Mutations in a nanobody modelled against 3-ketosteroid-delta-1-dehydrogenase

The starting design is a 125-residue nanobody that lays its CDR3 loop along a strand of its target, a sequence from a Bacillales 3-ketosteroid-delta-1-dehydrogenase that may be only one domain of the enzyme. Structures and binding changes alike are a model's predictions for each variant, not measurements.

Target: MAEERRSIKNYEDTYEMTRSGKIIAKRNGNEKVKKGDPYGFKRVHLYKDGGRNLFNTFELWKETFKDADESEFRGTK

Starting nanobody: QVQLQESGGGLVQAGGSLRLSCAASGRPLSDYSMGWFRQAPGKEREFVAAIDYSGRSTKYVDSVKGRFTISRDNSKNTVYLEMNSLKPEDTAVYYCGASVQLTLRGLGEEWYNYWGQGTQVTVSS

In silico complex, binder last:
């Protein structure tokens, strides 16, 4: 079964995060990657009309998956 | 999760100064941008000042520019609001907030994920 995805708060039209911590651009379905690694972002830029913003990836994940155990996050802390 | 506790409020005469502190526990403040908000009775919570995760960039509401200074000391896991030239209209409960946003692009309260319980500042004329 495909991994659960949830929209990122304030980016509901533009980005999803997967339960393991990957970030998906909704426009084209592509995973964001850092040097080929979808889990390599300690900090991640998200883009929205009017520019870009920087987020702590693990904290963004915790806000997106409040019901998940922190051990499920496979990204960079 | 991060827990925030404000302190340093009190009663002060107009023209006076106060320094508010926001001590964090549970998580390092270097993972957040930080903000101060205030709420007077019968009013909505209002943005006062923000500082990015590194401490390099700050923003202020126009009514406090030149009078208030936000700063952070990540080694003490604490954010400060130095308030000078206080006016009666600065009277409010002051809240410290932490945002998972690391920069200061969004400043409204909806961008802040964690809040302290507030500290009262009363400025008498």
């Amino acid at each position: 079964m495909a991994e659960e995805r949830r929209s990122i708060k304030n980016y509901e039209d533009t980005y999803e995060m997967t339960r393991s911590g990957k970030i998906i651009a909704k426009r084209n379905g592509n995973e964001k990657v850092k040097k080929g690694d979808p889990y390599g972002f300690k900090r991640v830029h998200l883009y929205k009309d009017g520019g870009r913003n920087l987020f702590n990836t693990f904290e963004l994940w915790k806000e997106t998956f409040k019901d998940a155990d922190e051990s499920e996050f496979r990204g960079t802390k | 999760q991060v827990q925030l506790q404000e302190s340093g409020g009190g009663l002060v005469q107009a023209g006076g100064s106060l320094r508010l502190s926001c001590a964090a526990s549970g998580r390092p403040l270097s993972d957040y941008s930080m903000g101060w908000f205030r709420q007077a009775p019968g009013k909505e919570r209002e943005f006062v000042a923000a500082i990015d995760y590194s401490g390099r960039s700050t923003k202020y509401v126009d009514s406090v520019k030149g009078r208030f200074t936000i700063s952070r000391d990540n080694s003490k896991n604490t954010v400060y609001l130095e308030m000078n030239s206080l006016k009666p209209e600065d009277t409010a409960v002051y809240y410290c907030g932490a945002s998972v946003q690391l920069t200061l692009r969004g400043l409204g309260e909806e961008w802040y994920n964690y809040w302290g319980q507030g500290t009262q500042v009363t400025v008498s004329s």

Numbering is sequential along each chain and follows no antibody scheme. Binder residues 100 to 103, in CDR3, run beside the target strand from Asn53 to Asn56, and binder Trp111 reaches the target loop bearing Asn10 and Tyr11. CDR1 faces a target helix, where binder Arg27 forms a salt bridge with Glu59. In CDR2, binder Tyr53 rests against target Arg43 and Leu54. Each mutant is built on and compared with the template, the best design so far.

1. The first mutant carries V100F. Binder Val100 lies against target Phe55 and Glu59, its backbone hydrogen-bonded to that of Asn56. The mutation is predicted to make the binder no more or less sticky. Phenylalanine keeps these contacts and also reaches target Leu60, so the site seems to have room for a ring without rewarding it. The template stands.

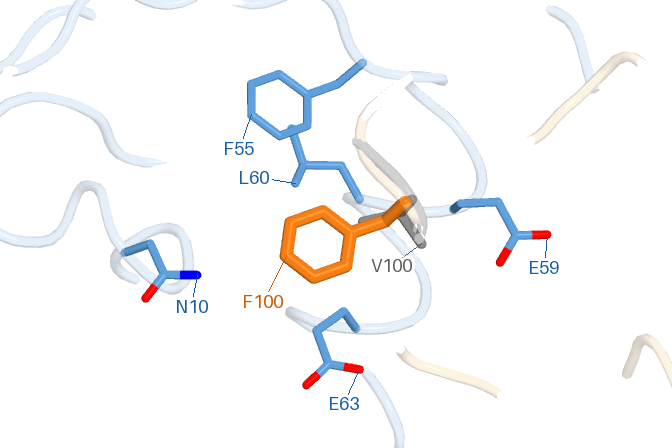
V100F near target Phe55, Glu59 and Leu60, with the old side chain gray, the new one orange and target residues blue. In every panel, a dashed line is a polar contact in that particular model; the description keeps to bonds found in a majority of the models.

2. L102F alters a leucine that touches target Arg43, Leu54, Phe55 and Asn56 and pairs with the backbone of Leu54. Against the template, predicted binding is weaker, and the mutant is dropped. It cannot be placed on the target with confidence, so its contacts are unknown. A rigid ring may be harder to seat here than leucine.

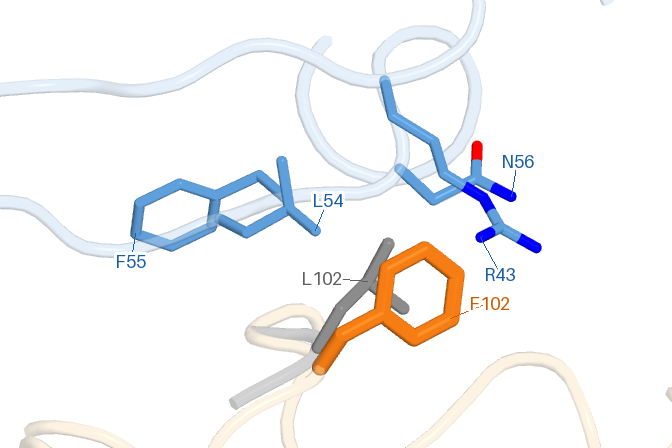
L102F with target Arg43, Leu54, Phe55 and Asn56.

3. V100I+L102F+Y114H changes both of those positions along with binder Tyr114, which hydrogen-bonds to target Glu63. The computed effect on binding is about neutral, and the template is kept. Ile100 spreads to target Leu60 and Glu63 but loses the backbone bond to Asn56, while His114 preserves the bond to Glu63. Phe102 now makes the same contacts as leucine. The ring can apparently be accommodated in some settings, though which companion mutation permits it is unresolved.

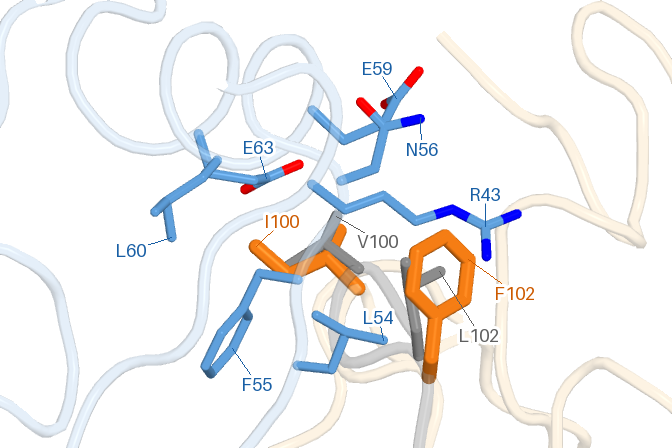
V100I+L102F with target Arg43, Leu54, Phe55, Glu59 and Leu60.

4. L102W puts tryptophan in place of the leucine lying between target Arg43 and the strand. It is expected to weaken binding greatly and is not retained. No reliable bound arrangement emerges. Since tryptophan fares worse than phenylalanine alone, excess bulk beside the paired backbones is a plausible cause.

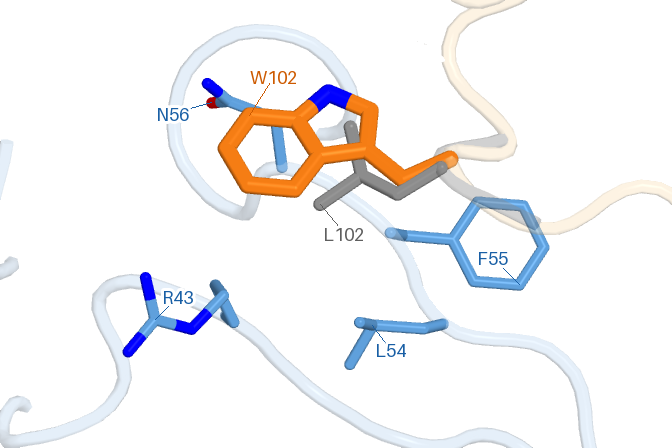
L102W beside target Arg43 and the strand from Leu54 to Asn56.

5. The binder is next altered by W111F, at a CDR3 tryptophan that rests on target Asn10, Tyr11 and Phe55. Its modelled grip loosens, so tryptophan stays. Phe111 only grazes Asn10, and binder Arg105 and Asn113 come away from target Gly51 and Glu63, respectively. The smaller ring probably cannot span the gap to the target loop.

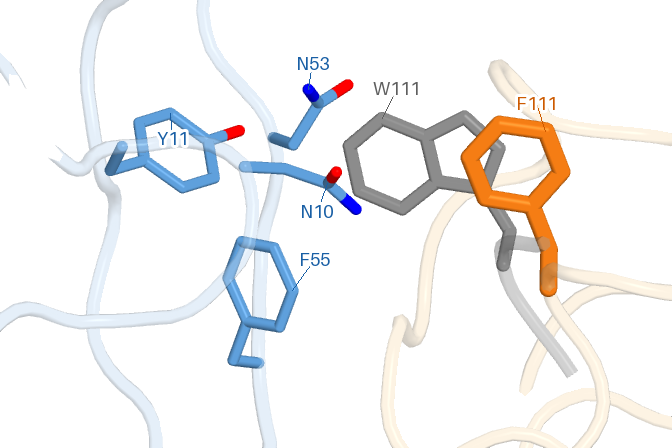
W111F with target Asn10, Tyr11 and Phe55.

6. D31L replaces a CDR1 aspartate that hydrogen-bonds to target Asn56 and sits near the likewise negative Glu59. The mutation makes the binder far stickier in the prediction, and this mutant becomes the template. Leu31 lies against Glu59, and binder Tyr53 gains a hydrogen bond to target Arg43, although binder Val100 loses its backbone bond and Trp111 leaves target Phe55. Exchanging charge repulsion for nonpolar contact with the glutamate's carbon chain likely outweighs these losses and that of the aspartate's own bond.

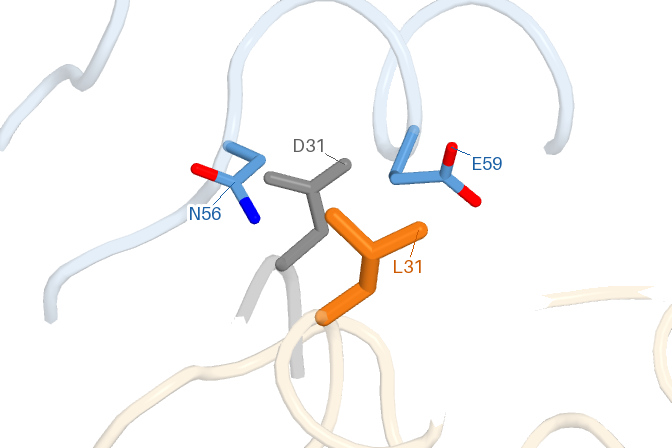
D31L with target Asn56 and Glu59.

7. In S54I+R105N+Y112F, binder Ser54 has no stable target contact and Tyr112 only brushes target Lys9. Binder Arg105, in this template, bonds to the backbone of target Lys48 and touches Gly51 and Asn53. Mutant and template are about equivalent in predicted binding, so nothing is carried forward. Asn105 bonds to the backbone of target Arg52 instead and still touches Asn53, while Ile54 and Phe112 remain peripheral. One backbone bond may simply substitute for another.

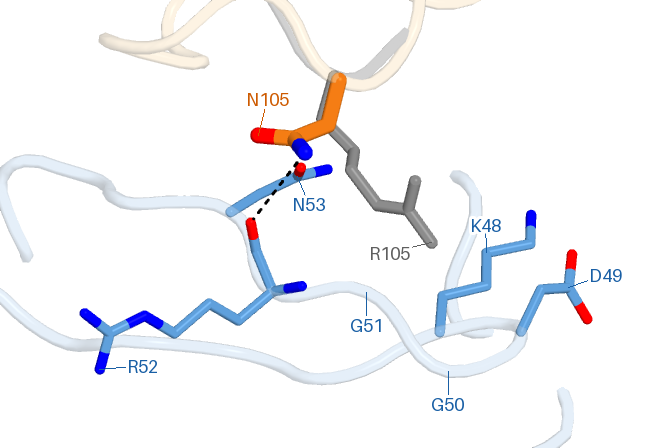
R105N with the target segment from Lys48 to Asn53.

8. G106P changes a CDR3 glycine that has only a glancing contact with target Asn53. Its predicted effect on binding is detrimental, and glycine is kept. Proline touches Asn53 just as lightly, so the contacts offer no explanation. Its ring may restrict a backbone conformation that the loop needs.

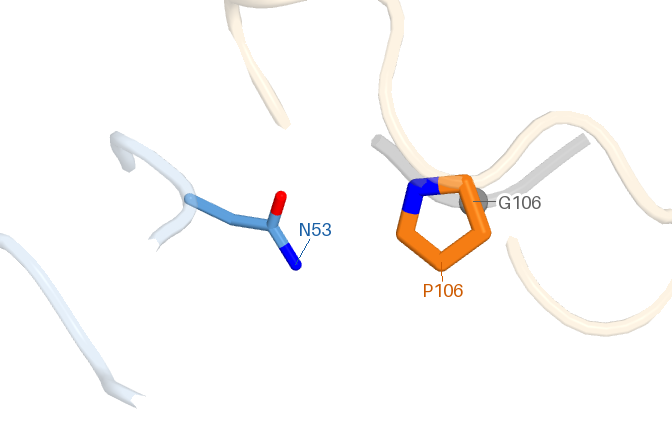
G106P near target Asn53.

9. V100H introduces histidine where binder valine now meets target Phe55, Glu59 and Glu63. It is expected to weaken binding and is set aside. His100 touches the same residues, but binder Tyr32 and Asn113 lose their hydrogen bonds to target Glu59 and Glu63, respectively. Because phenylalanine was tolerated in the starting design, the ring's polarity is a likelier cause than its size.

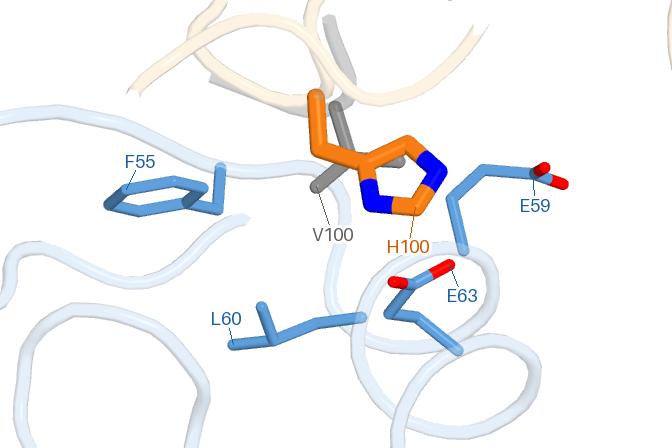
V100H with target Phe55, Glu59, Leu60 and Glu63.

10. The binder is altered by R105S, which shortens the side chain reaching target Lys48, Gly51 and Asn53. Its computed grip stays much as it was, and so does the template. Ser105 bonds to the backbone of target Arg52, and binder Thr103 gains a bond to that of target Leu54. Neither the length nor the positive charge of arginine appears essential.

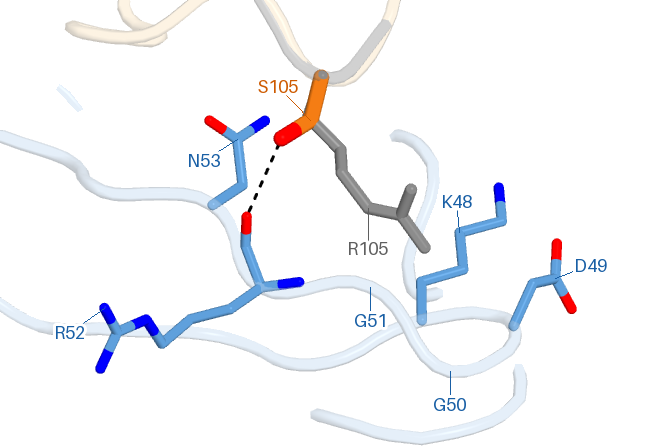
R105S with target Lys48, Gly51, Arg52 and Asn53.

11. L31A+L102I+T103I alters binder Leu31 on target Glu59, Leu102 on the target strand and Arg43, and Thr103, which hydrogen-bonds to target Asn53. Together they render the modelled binder far less sticky, and none is kept. Ala31 and Ile102 retain their predecessors' partners. Ile103 lies against target Asn53 and Leu54 without the hydrogen bond, and binder Tyr53 loses its bond to target Arg43. Lost polar contacts, a smaller residue 31 and altered branching at 102 could all contribute.

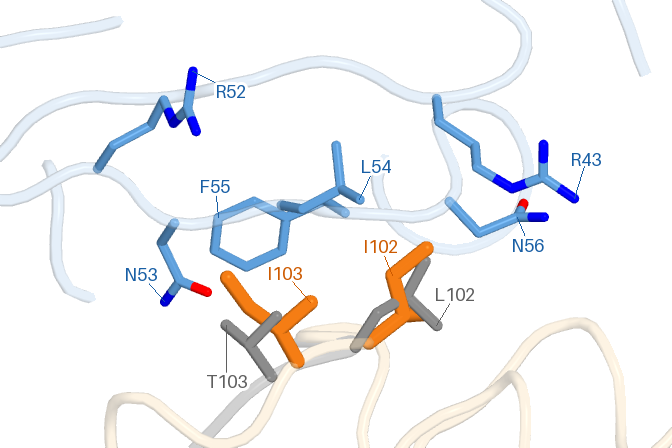
L102I+T103I with target Arg43, Asn53, Leu54 and Phe55.

12. R105N now appears alone, replacing the arginine bonded to the backbone of target Lys48. Relative to the template, predicted binding is about the same, and arginine remains. Like serine, asparagine bonds to the backbone of target Arg52, and binder Thr103 again bonds to that of target Leu54. Binder Leu31 slips off target Glu59. Position 105 seems able to use whichever backbone group is within reach.

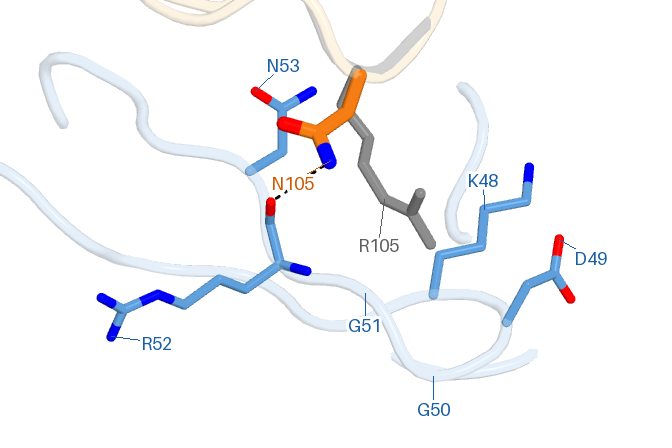
R105N alone, with target Lys48, Gly51, Arg52 and Asn53.

13. L31T substitutes threonine for the leucine resting on target Glu59. The modelled effect on binding is unfavorable, and leucine stays. Thr31 scarcely reaches target Asn56 or Glu59. As threonine is also uncharged, the advantage of leucine probably includes its nonpolar reach as well as the removal of aspartate's charge.

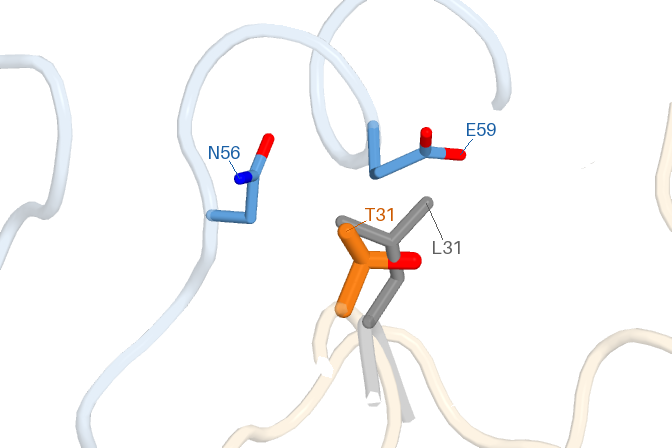
L31T with target Asn56 and Glu59.

14. L102N places a polar residue of similar size where leucine touches target Arg43 and Leu54 to Asn56. It is expected to weaken binding sharply and is discarded. Asn102 keeps the backbone pairing and hydrogen-bonds to Arg43, but leaves Phe55 and Asn56, while binder Tyr53 loses its own bond to Arg43. The new bond appears a poor exchange for hydrophobic cover of the strand.

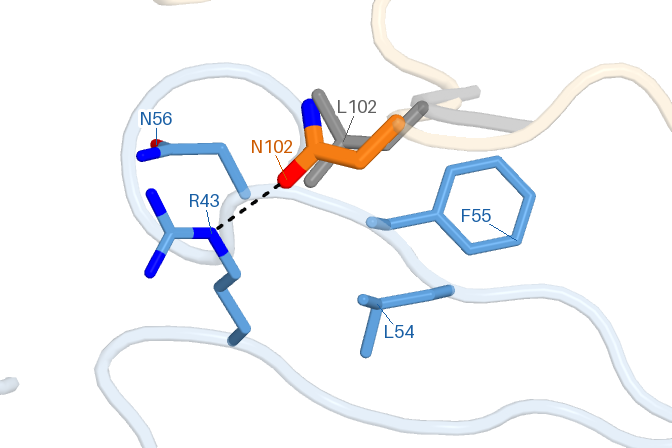
L102N with target Arg43, Leu54, Phe55 and Asn56.

15. The binder is altered by Q101N, shortening a glutamine that hydrogen-bonds to target Asn53 and touches Phe55. Its predicted grip tightens, and the mutant becomes the template. Asn101 keeps both partners. Binder Thr103 settles against target Asn53 and Leu54, while Leu102 withdraws from target Arg43 and Asn56, and Arg105 from target Asn53. The shorter amide may let this part of CDR3 sit more closely on the strand.

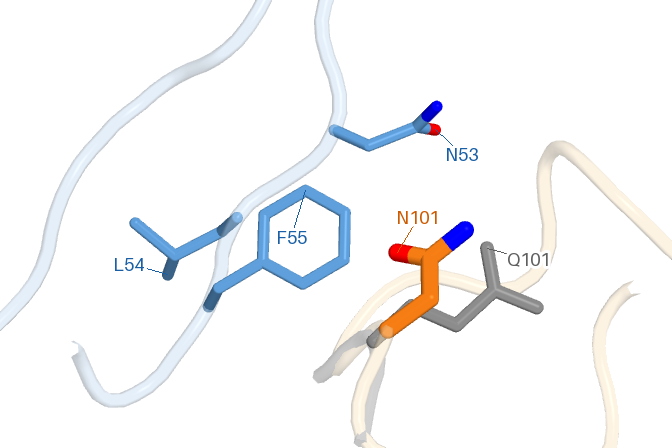
Q101N with target Asn53, Leu54 and Phe55.

16. L31D+N101Q+R105E restores two starting residues, at the positions touching target Glu59 and Asn53, and reverses the charge of binder Arg105, now resting on target Gly51. The combination makes the binder much less sticky in the model, so the template stands. Asp31 regains its bond to target Asn56 but again sits near Glu59, Thr103 lies less snugly on the strand, and Glu105 touches target Asn53. Undoing two favorable mutations could explain the loss, leaving the effect of glutamate unknown.

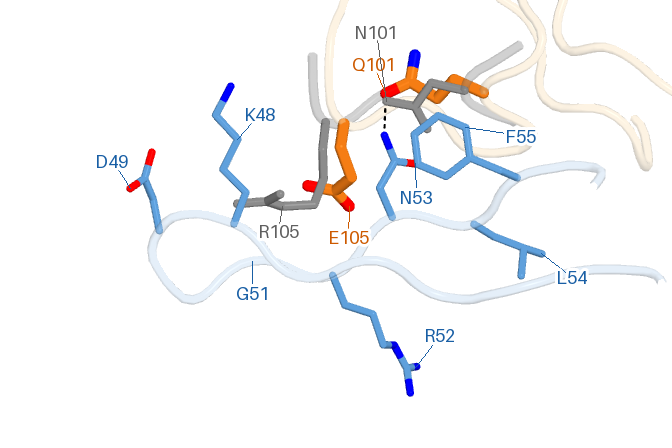
N101Q+R105E with target Gly51, Asn53, Leu54 and Phe55.

17. V100L+Y112A+Y114F changes binder Val100 on target Phe55, Glu59 and Glu63, Tyr112 at the edge of target Lys9, and Tyr114, which bonds to Glu63. Compared with the template, predicted binding is stronger, and all three are carried forward. Leu100 keeps valine's partners, Ala112 remains marginal, and Phe114 gives up the hydrogen bond. Binder Tyr32, Glu110 and Trp111 also lose contacts, so the contacts do not explain the gain. Leucine may fill its site better, but no single mutation can be credited.

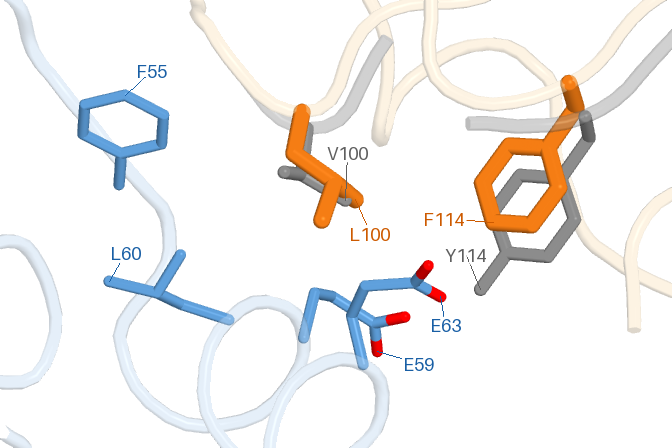
V100L+Y114F with target Phe55, Glu59, Leu60 and Glu63.

18. R27Q+Y53D+L102V alters binder Arg27, salt-bridged to target Glu59 though near the positive Lys62, binder Tyr53, bonded to and resting on target Arg43, and Leu102, on target Leu54 and Phe55. The computed effect on binding is detrimental, and the template is retained. Gln27 hardly reaches the helix, Val102 loses Phe55, and binder Thr103 parts from target Asn53. Asp53 forms a salt bridge with Arg43, which seemingly cannot offset the combined losses.

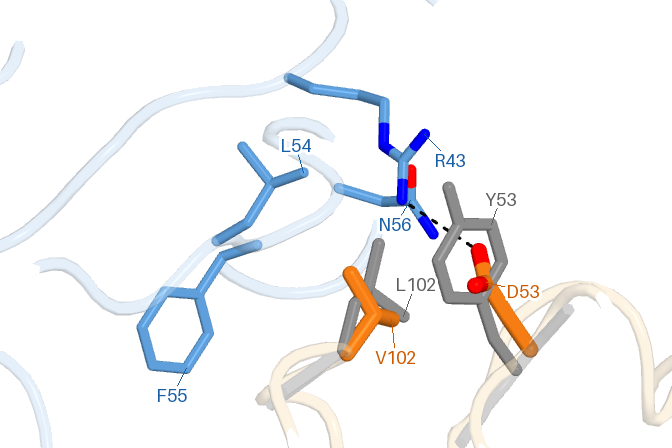
L102V+Y53D with target Arg43, Leu54 and Phe55.

19. L31N exchanges the leucine on target Glu59 for asparagine. It is expected to weaken binding, and leucine is kept. Asn31 both touches Glu59 and hydrogen-bonds to it. An exposed hydrogen bond must compete with water, and here it appears to be worth less than nonpolar contact.

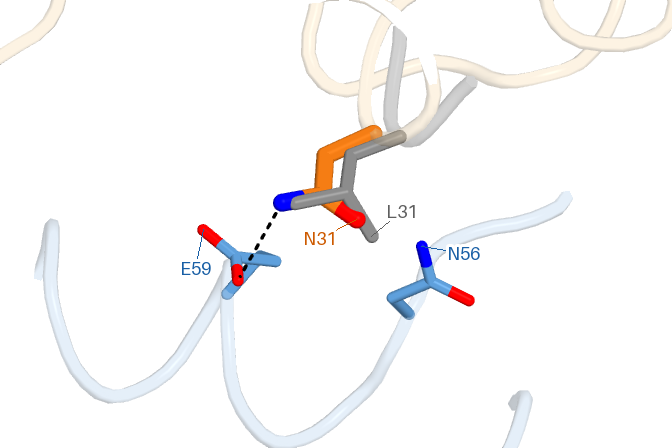
L31N with target Asn56 and Glu59.

The best design overall is mutant 17, which carries D31L+V100L+Q101N+Y112A+Y114F relative to the start. It is predicted to bind far better than the starting design, and its interface is modelled with confidence.

Final nanobody: QVQLQESGGGLVQAGGSLRLSCAASGRPLSLYSMGWFRQAPGKEREFVAAIDYSGRSTKYVDSVKGRFTISRDNSKNTVYLEMNSLKPEDTAVYYCGASLNLTLRGLGEEWANFWGQGTQVTVSS

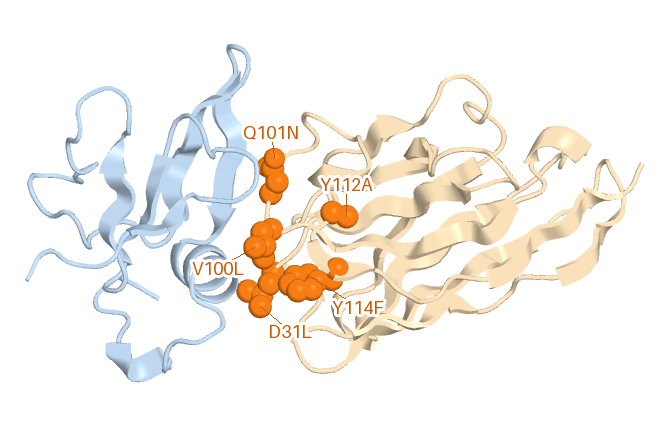
The final complex, with the target pale blue, the binder pale orange and the side chains that differ from the start as orange spheres.

The predictions favor a binder that follows the target strand from Asn53 to Phe55 and covers the neighboring helix at Glu59. On the strand, they prefer leucine at binder position 102, paired with the backbone of target Leu54 and lying on Phe55, and a short amide at 101 bonded to target Asn53. At the helix, they favor leucine at binder position 31 and a nonpolar residue at 100. Binder Arg27, Tyr53 and Thr103 supply polar contacts to target Glu59, Arg43 and Asn53, respectively, although none was varied alone. Position 105 accepts arginine, serine or asparagine, and the hydrogen bond from 114 appears dispensable.

The predictions disfavor negative charge or small polar residues at binder position 31, histidine at 100, and asparagine, tryptophan or an unaccompanied change to phenylalanine at 102. They also argue against replacing binder Gly106 with proline or shrinking Trp111 to phenylalanine. At both 31 and 102, they favor a well-fitted leucine over a new hydrogen bond to the charged target residue nearby.